User: The target is a carboxypeptidase regulatory-like domain-containing protein from Flavobacteriaceae, or possibly one domain of it: MKKLLVLFFVAICFACSGDDDTGTEEPVPCTEEFVYGLSVQVRDAATGAIISGGVTVVAQDGTYTETLDFMFDTHVGAGERPGVYTLTASKEGFVTKMAGPVTVELTEDMCHVITESVTIKLEAN

The starting design is a 90-residue minibinder: GIRIDLMQIPLEDGTIQIPVRIIDLDTGKELISAYNAKPISPKDLPLRPVRFYTKKKKSFEETAEAVRKAIEENGGNFDKTAEAIRKYLQ

Structure prediction before any mutation:
């Protein structure tokens, strides 16, 4: 009983010793960009060309589901969201393809995710 | 080399989104992100992406940092942001 009270007192003292306000550098804030964790390029398997229209890419991590947005020449999503994603790419007249799992991780400073690049090739029916 | 794609998307709340894609064409390493900024003027918003290439002397990490700084320092002024990137790439 008495030994446990001494341990609690020492823990309180430890917290106090960590409060040096003088000379403490201000923490470096996270950069303000919004980083996408997934970049999914969809190509025609026969031609190798990027398919820019009519493609739907869905990312799934357990119960989380997101339809990716087409941006530049890739489908993007999982914005600032780490997870383990299964990808499904579909287009009318093409065989639906799955890819993954794709692991999206945080940077070491935990400020952003690391973009994972994936290529999915669709085959016409 | 390293490719940089830059664009602006007007949002309903009167701000702009600034998507950025940085790709190391030799390794496939990629960073794709977006920034939120206030426009200086709605008439200054470009309607299409702008693409840049680095010279071989620059690392992916240095290029990503330079692009981030160009956007942060110039905000919603797309022409100034693009000029800052071009200056870095010289």

How does it sit on the target?

Expert: The binder's third strand runs along a target loop, with Ile32 and Ala34 making backbone hydrogen bonds to the target's Tyr36 and Phe34. On that strand, Glu30 hydrogen-bonds to the target's Ser39 and Ser117, while Tyr35 rests against its Glu33. The binder's Asp5, Met7, Pro19, Arg21 and Pro49 gather around the target's Phe72, and Arg3 and Arg21 form salt bridges with its Asp73. All structures and effects described here come from computation, not from experiment.

User: The first round puts lysine in place of the binder's Tyr35. What happens?

Expert: Predicted affinity falls sharply, and the binder has no reliable placement. Tyrosine lies against the target's Glu33. Lysine could complement that charge, so the result suggests the broad ring matters more here.

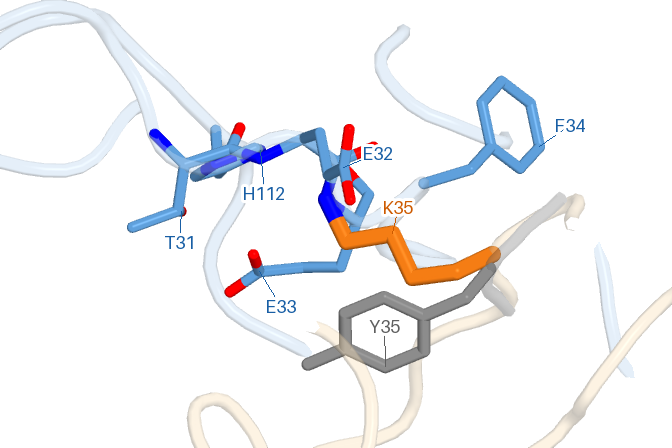
Lysine in place of Tyr35 near the target's Glu33 and Phe34, with the old side chain gray, the new one orange and target residues blue. Here and below, any dashes link polar atoms that lie close in one sampled model; a bond that most other predictions lack is treated as absent in the text.

User: What about aspartate in place of Met7?

Expert: The modelled interface deteriorates badly, leaving no dependable binding arrangement. Methionine touches the target's Phe72, and a short, charged side chain is probably a poor neighbour for that ring.

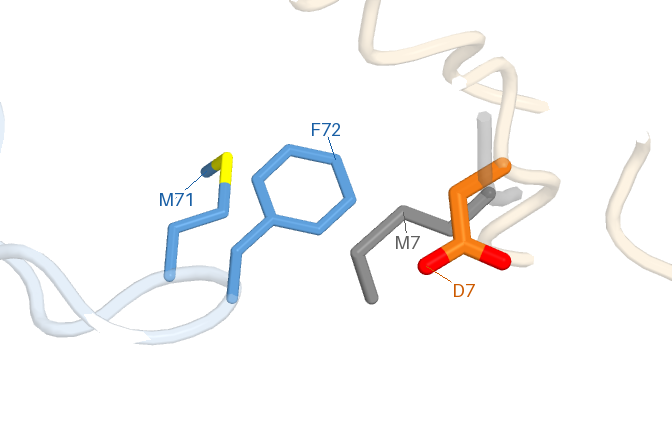
Aspartate in place of Met7, with the target's Met71 and Phe72.

User: And leucine in place of Ala34?

Expert: This variant is predicted to bind more weakly. Alanine pairs with the backbone of the target's Phe34 and touches its Tyr36. With leucine, the binder sits differently and this position has no consistent contact.

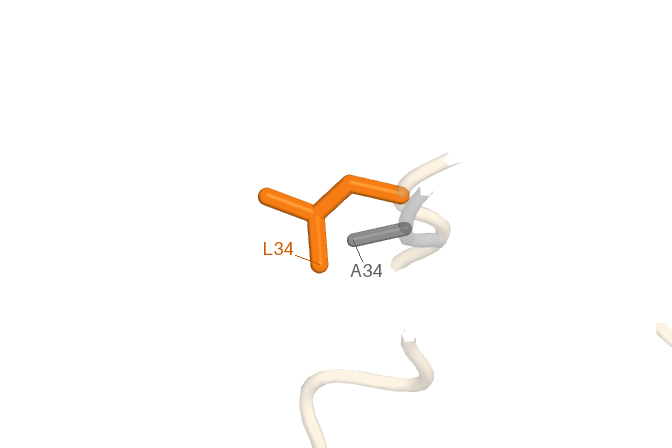
Leucine in place of the binder's Ala34.

User: How does valine in place of Leu6 fare?

Expert: Predicted affinity drops steeply, with no trustworthy placement. Leu6, on the first strand, only grazes the target's Phe72, so its contacts don't explain the loss.

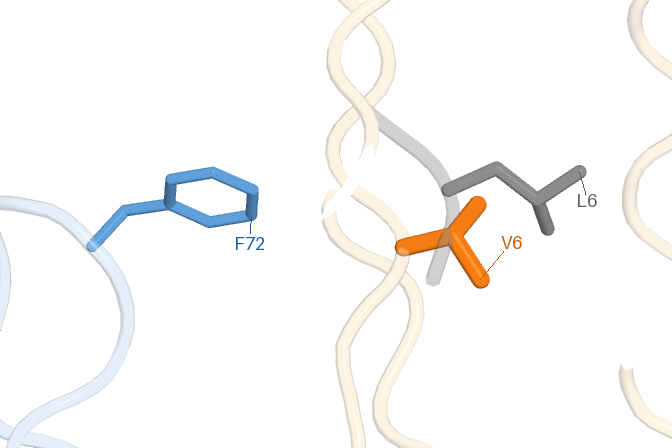
Valine in place of Leu6, with the target's Phe72.

User: What does lysine in place of Leu31 do?

Expert: The modelled interface improves, and this becomes the best design so far. Lysine keeps leucine's contact with the target's Val35 and adds a salt bridge to its Glu33. The hydrocarbon stem likely stands in for leucine while the charged tip reaches the acid. Elsewhere, the binder's Glu30 settles against the target's Ser117, and its Ser33 loses touch with Glu33.

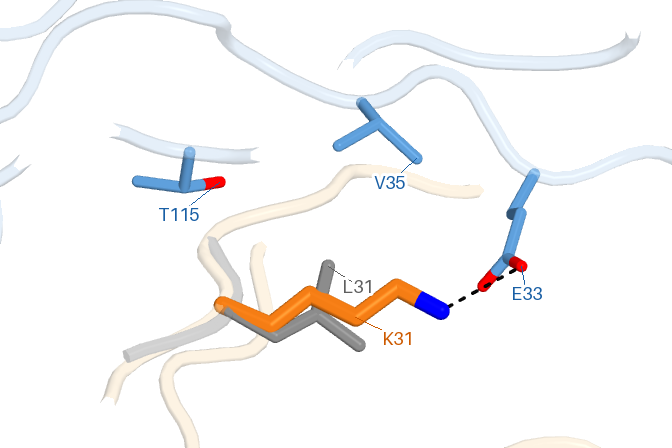
Lysine in place of Leu31, with the target's Glu33, Val35 and Thr115.

User: With Lys31 carried forward, what about leucine in place of Arg21?

Expert: The design is predicted to bind far more weakly and finds no reliable position. From the second strand, arginine lies against the target's Phe72 and Thr74 and forms a salt bridge with its Asp73. Leucine lacks the reach and polar tip that this site seems to need.

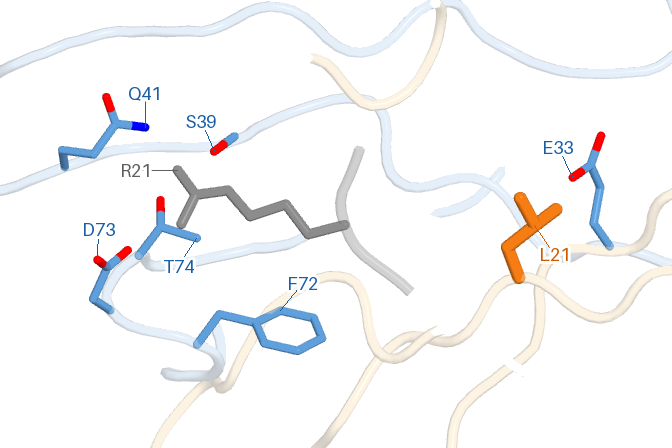
Leucine in place of Arg21, with the target's Phe72, Asp73 and Thr74.

User: And arginine in place of Ala34?

Expert: Predicted affinity falls. The binder adopts another orientation, and the backbone bond to the target's Phe34 disappears with no lasting contact to replace it.

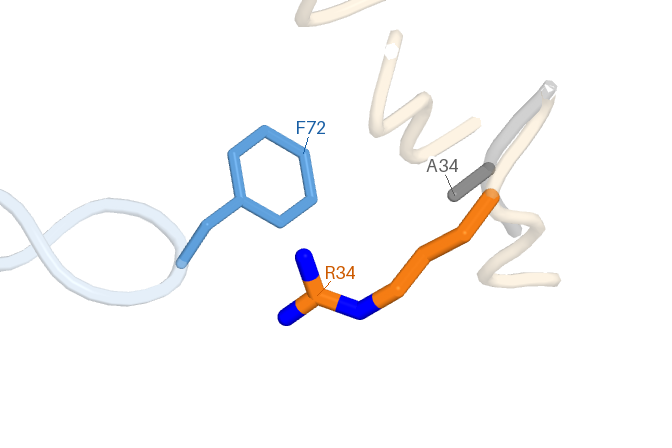
Arginine in place of Ala34, with the target's Phe72.

User: What comes of arginine in place of Glu30?

Expert: The modelled interface deteriorates severely. Glutamate hydrogen-bonds to the target's Ser39 and Ser117, whereas arginine merely brushes them. The binder shifts, and its Arg21 leaves the target's Thr74. Those hydroxyls apparently favor an acceptor such as carboxylate over a longer, positive donor.

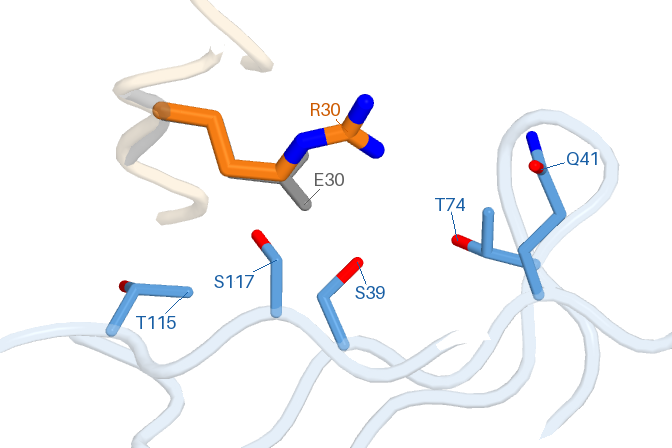
Arginine in place of Glu30, with the target's Ser39, Gln41 and Ser117.

User: What about isoleucine in place of Arg68, on the first helix?

Expert: It is predicted to bind more weakly. Isoleucine keeps arginine's contact with the target's Thr31 and also touches its Glu33. The binder's Ser33 gains a hydrogen bond to Glu33, but Tyr35 loses one, and Arg21 parts from the target's Thr74. Removing a positive charge beside an acidic loop may contribute.

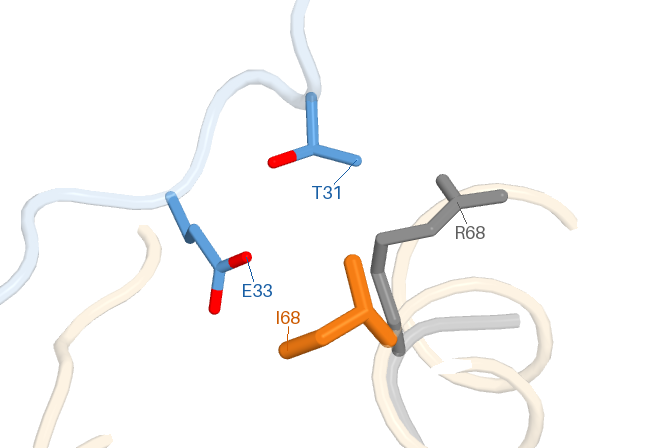
Isoleucine in place of Arg68, with the target's Thr31 and Glu33.

User: And aspartate in place of Ala34?

Expert: Predicted affinity plunges. The binder sits differently, without its backbone bond to the target's Phe34 or any stable contact from aspartate. A negative charge may be unwelcome so near the loop's glutamates.

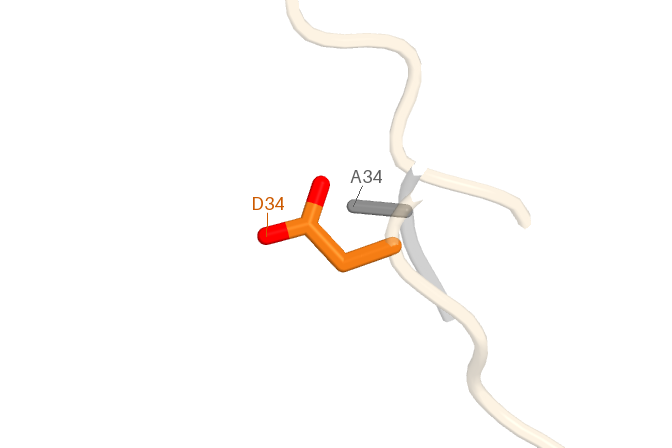
Aspartate in place of the binder's Ala34.

User: How about alanine in place of Pro19?

Expert: Predicted affinity rises, making this the best design so far. Proline touches the target's Met71 and Phe72, and alanine touches only Phe72, so the contacts don't account for the gain. Alanine may suit the second strand better, since it restores a backbone NH and removes proline's ring constraint.

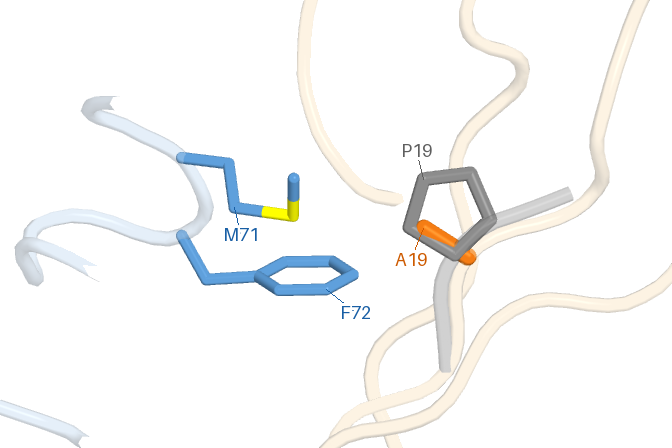
Alanine in place of Pro19, with the target's Met71 and Phe72.

User: Building on Lys31 and Ala19, what does glutamine in place of Met7 do?

Expert: The modelled interface holds about level, so methionine stays. Both side chains rest against the target's Phe72. Set beside the aspartate result, this suggests polarity is tolerated when the side chain is long and uncharged.

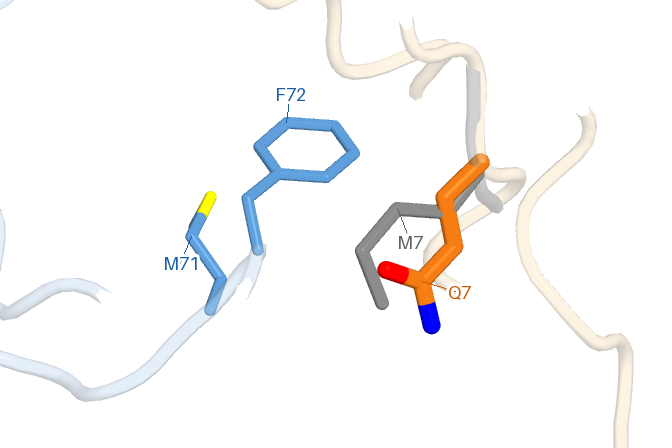
Glutamine in place of Met7, with the target's Met71 and Phe72.

User: And isoleucine in place of Val20?

Expert: The variant is predicted to bind more weakly. Either residue only skims the target's Phe72, so the contacts offer no explanation.

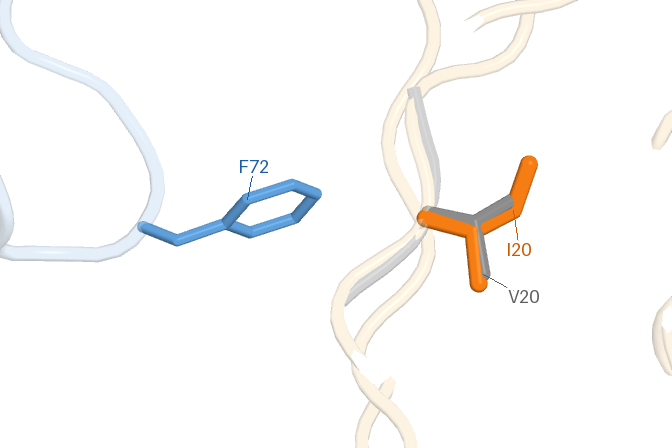
Isoleucine in place of Val20, with the target's Phe72.

User: What about arginine in place of the binder's Glu72?

Expert: Predicted affinity is essentially unchanged, and glutamate stays. Neither residue reaches the target consistently from this helix. The binder's Arg21 and Arg68 gain salt bridges to the target's Asp73 and Glu33, while Glu30 loses a hydrogen bond to its Gln41.

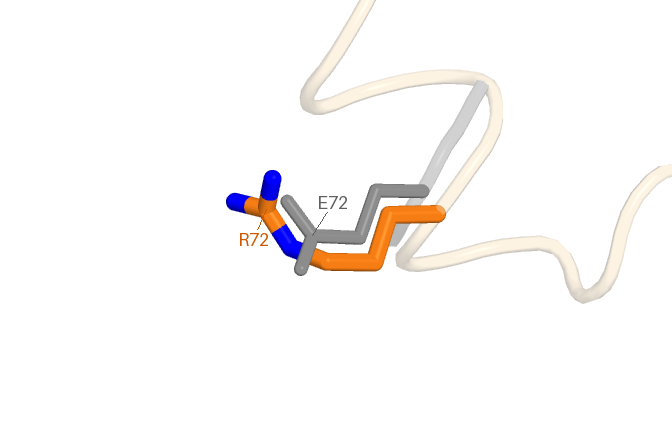
Arginine in place of the binder's Glu72.

User: And threonine in place of Ile23?

Expert: The modelled interface is about the same, and the replacement is not kept. This second-strand position has no regular target contact either way. The binder's Arg21 trades its contacts with the target's Thr74 and Phe72 backbone for a salt bridge to Asp73, and Glu30 loses its bond to the target's Gln41.

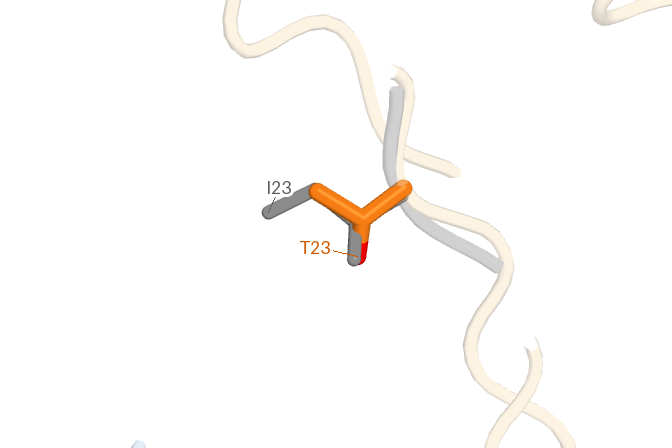
Threonine in place of the binder's Ile23.

User: What follows from valine in place of Ser33?

Expert: Predicted affinity falls heavily. Serine touches the target's Val35, but valine meets its Glu33 instead, and the binder shifts. Met7 gains contact with the target's Met71, while Arg21 and Glu30 lose hydrogen bonds to its Phe72 backbone and Gln41. A branched side chain may crowd the strand pairing.

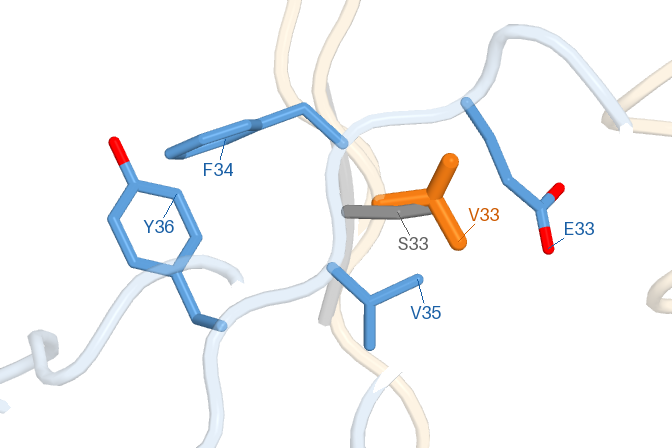
Valine in place of Ser33, with the target's Glu33, Phe34, Val35 and Tyr36.

User: What does leucine in place of Ala34 do in the current design?

Expert: Predicted affinity hardly moves, so alanine remains. Leucine now preserves the backbone bond to the target's Phe34 and adds contacts with Phe34 and Tyr36, for no net benefit. It lowered predicted affinity in the starting design, so tolerance for bulk here seems to depend on the rest of the binder.

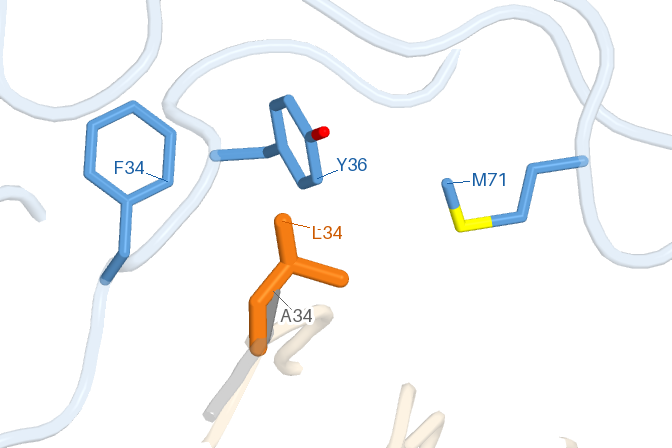
Leucine in place of Ala34, with the target's Phe34, Tyr36 and Met71.

User: And threonine in place of Gly28?

Expert: The modelled interface shows no real change, and glycine stays. Both residues sit at the fringe, just grazing the target's Ser117.

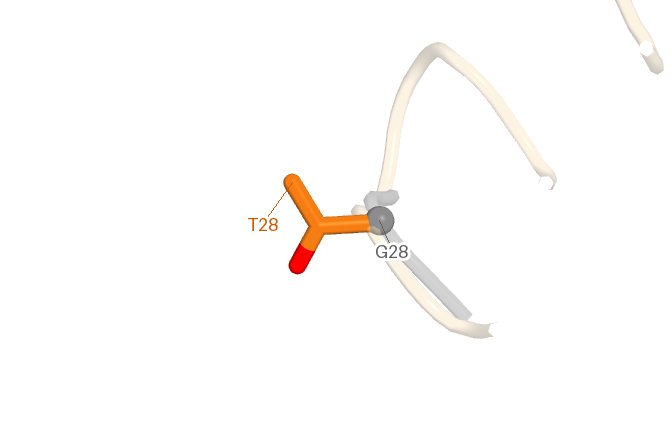
Threonine in place of the binder's Gly28.

User: What about proline in place of Arg21?

Expert: It is predicted to bind much more weakly. Arginine hydrogen-bonds to the backbone of the target's Phe72 and lies against Phe72 and Thr74, while proline makes no lasting contact. The binder's Ala19 also slips from Phe72 to Met71, and Glu30 loses contacts. Like leucine, proline lacks arginine's long polar arm, and it may distort the strand too.

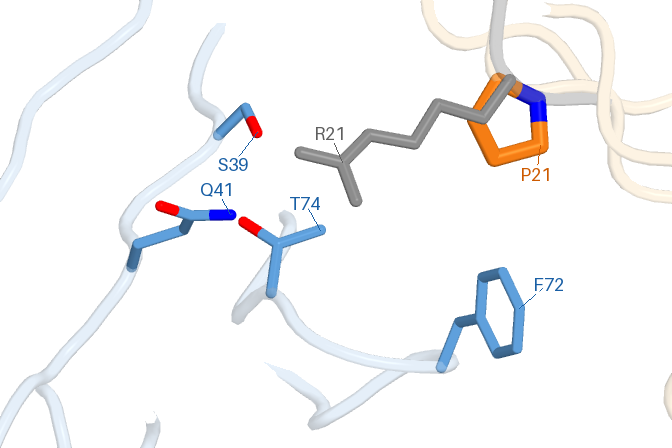
Proline in place of Arg21, with the target's Phe72 and Thr74.

User: Which design is best overall?

Expert: The one combining Lys31 and Ala19, which is predicted to bind far more tightly than the start, with a confidently modelled interface: GIRIDLMQIPLEDGTIQIAVRIIDLDTGKEKISAYNAKPISPKDLPLRPVRFYTKKKKSFEETAEAVRKAIEENGGNFDKTAEAIRKYLQ

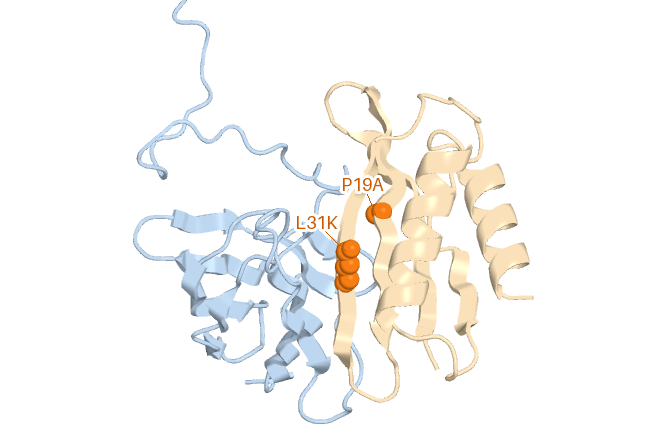
The final complex, with the target pale blue, the binder pale orange and the changed side chains as orange spheres.

User: What does this target want from a binder?

Expert: The predictions favor a strand whose positions 32 and 34 pair with the backbone of the target's Tyr36 and Phe34. Along it, they favor glutamate at 30 for the target's Ser39, Gln41 and Ser117, lysine at 31 for its Glu33 and Val35, a small serine at 33, and tyrosine at 35. Alanine is the safest choice at 34, and arginine is preferred to isoleucine at 68, beside the target's Thr31.

Around the target's Phe72, they favor a long, uncharged side chain at binder position 7, alanine over proline at 19, and arginine at 21.

They argue against aspartate at 7, either charge at 34, arginine at 30, valine at 33, lysine at 35, and leucine or proline at 21. Leu6 and Val20 are best left alone too, since even conservative replacements there lower predicted affinity.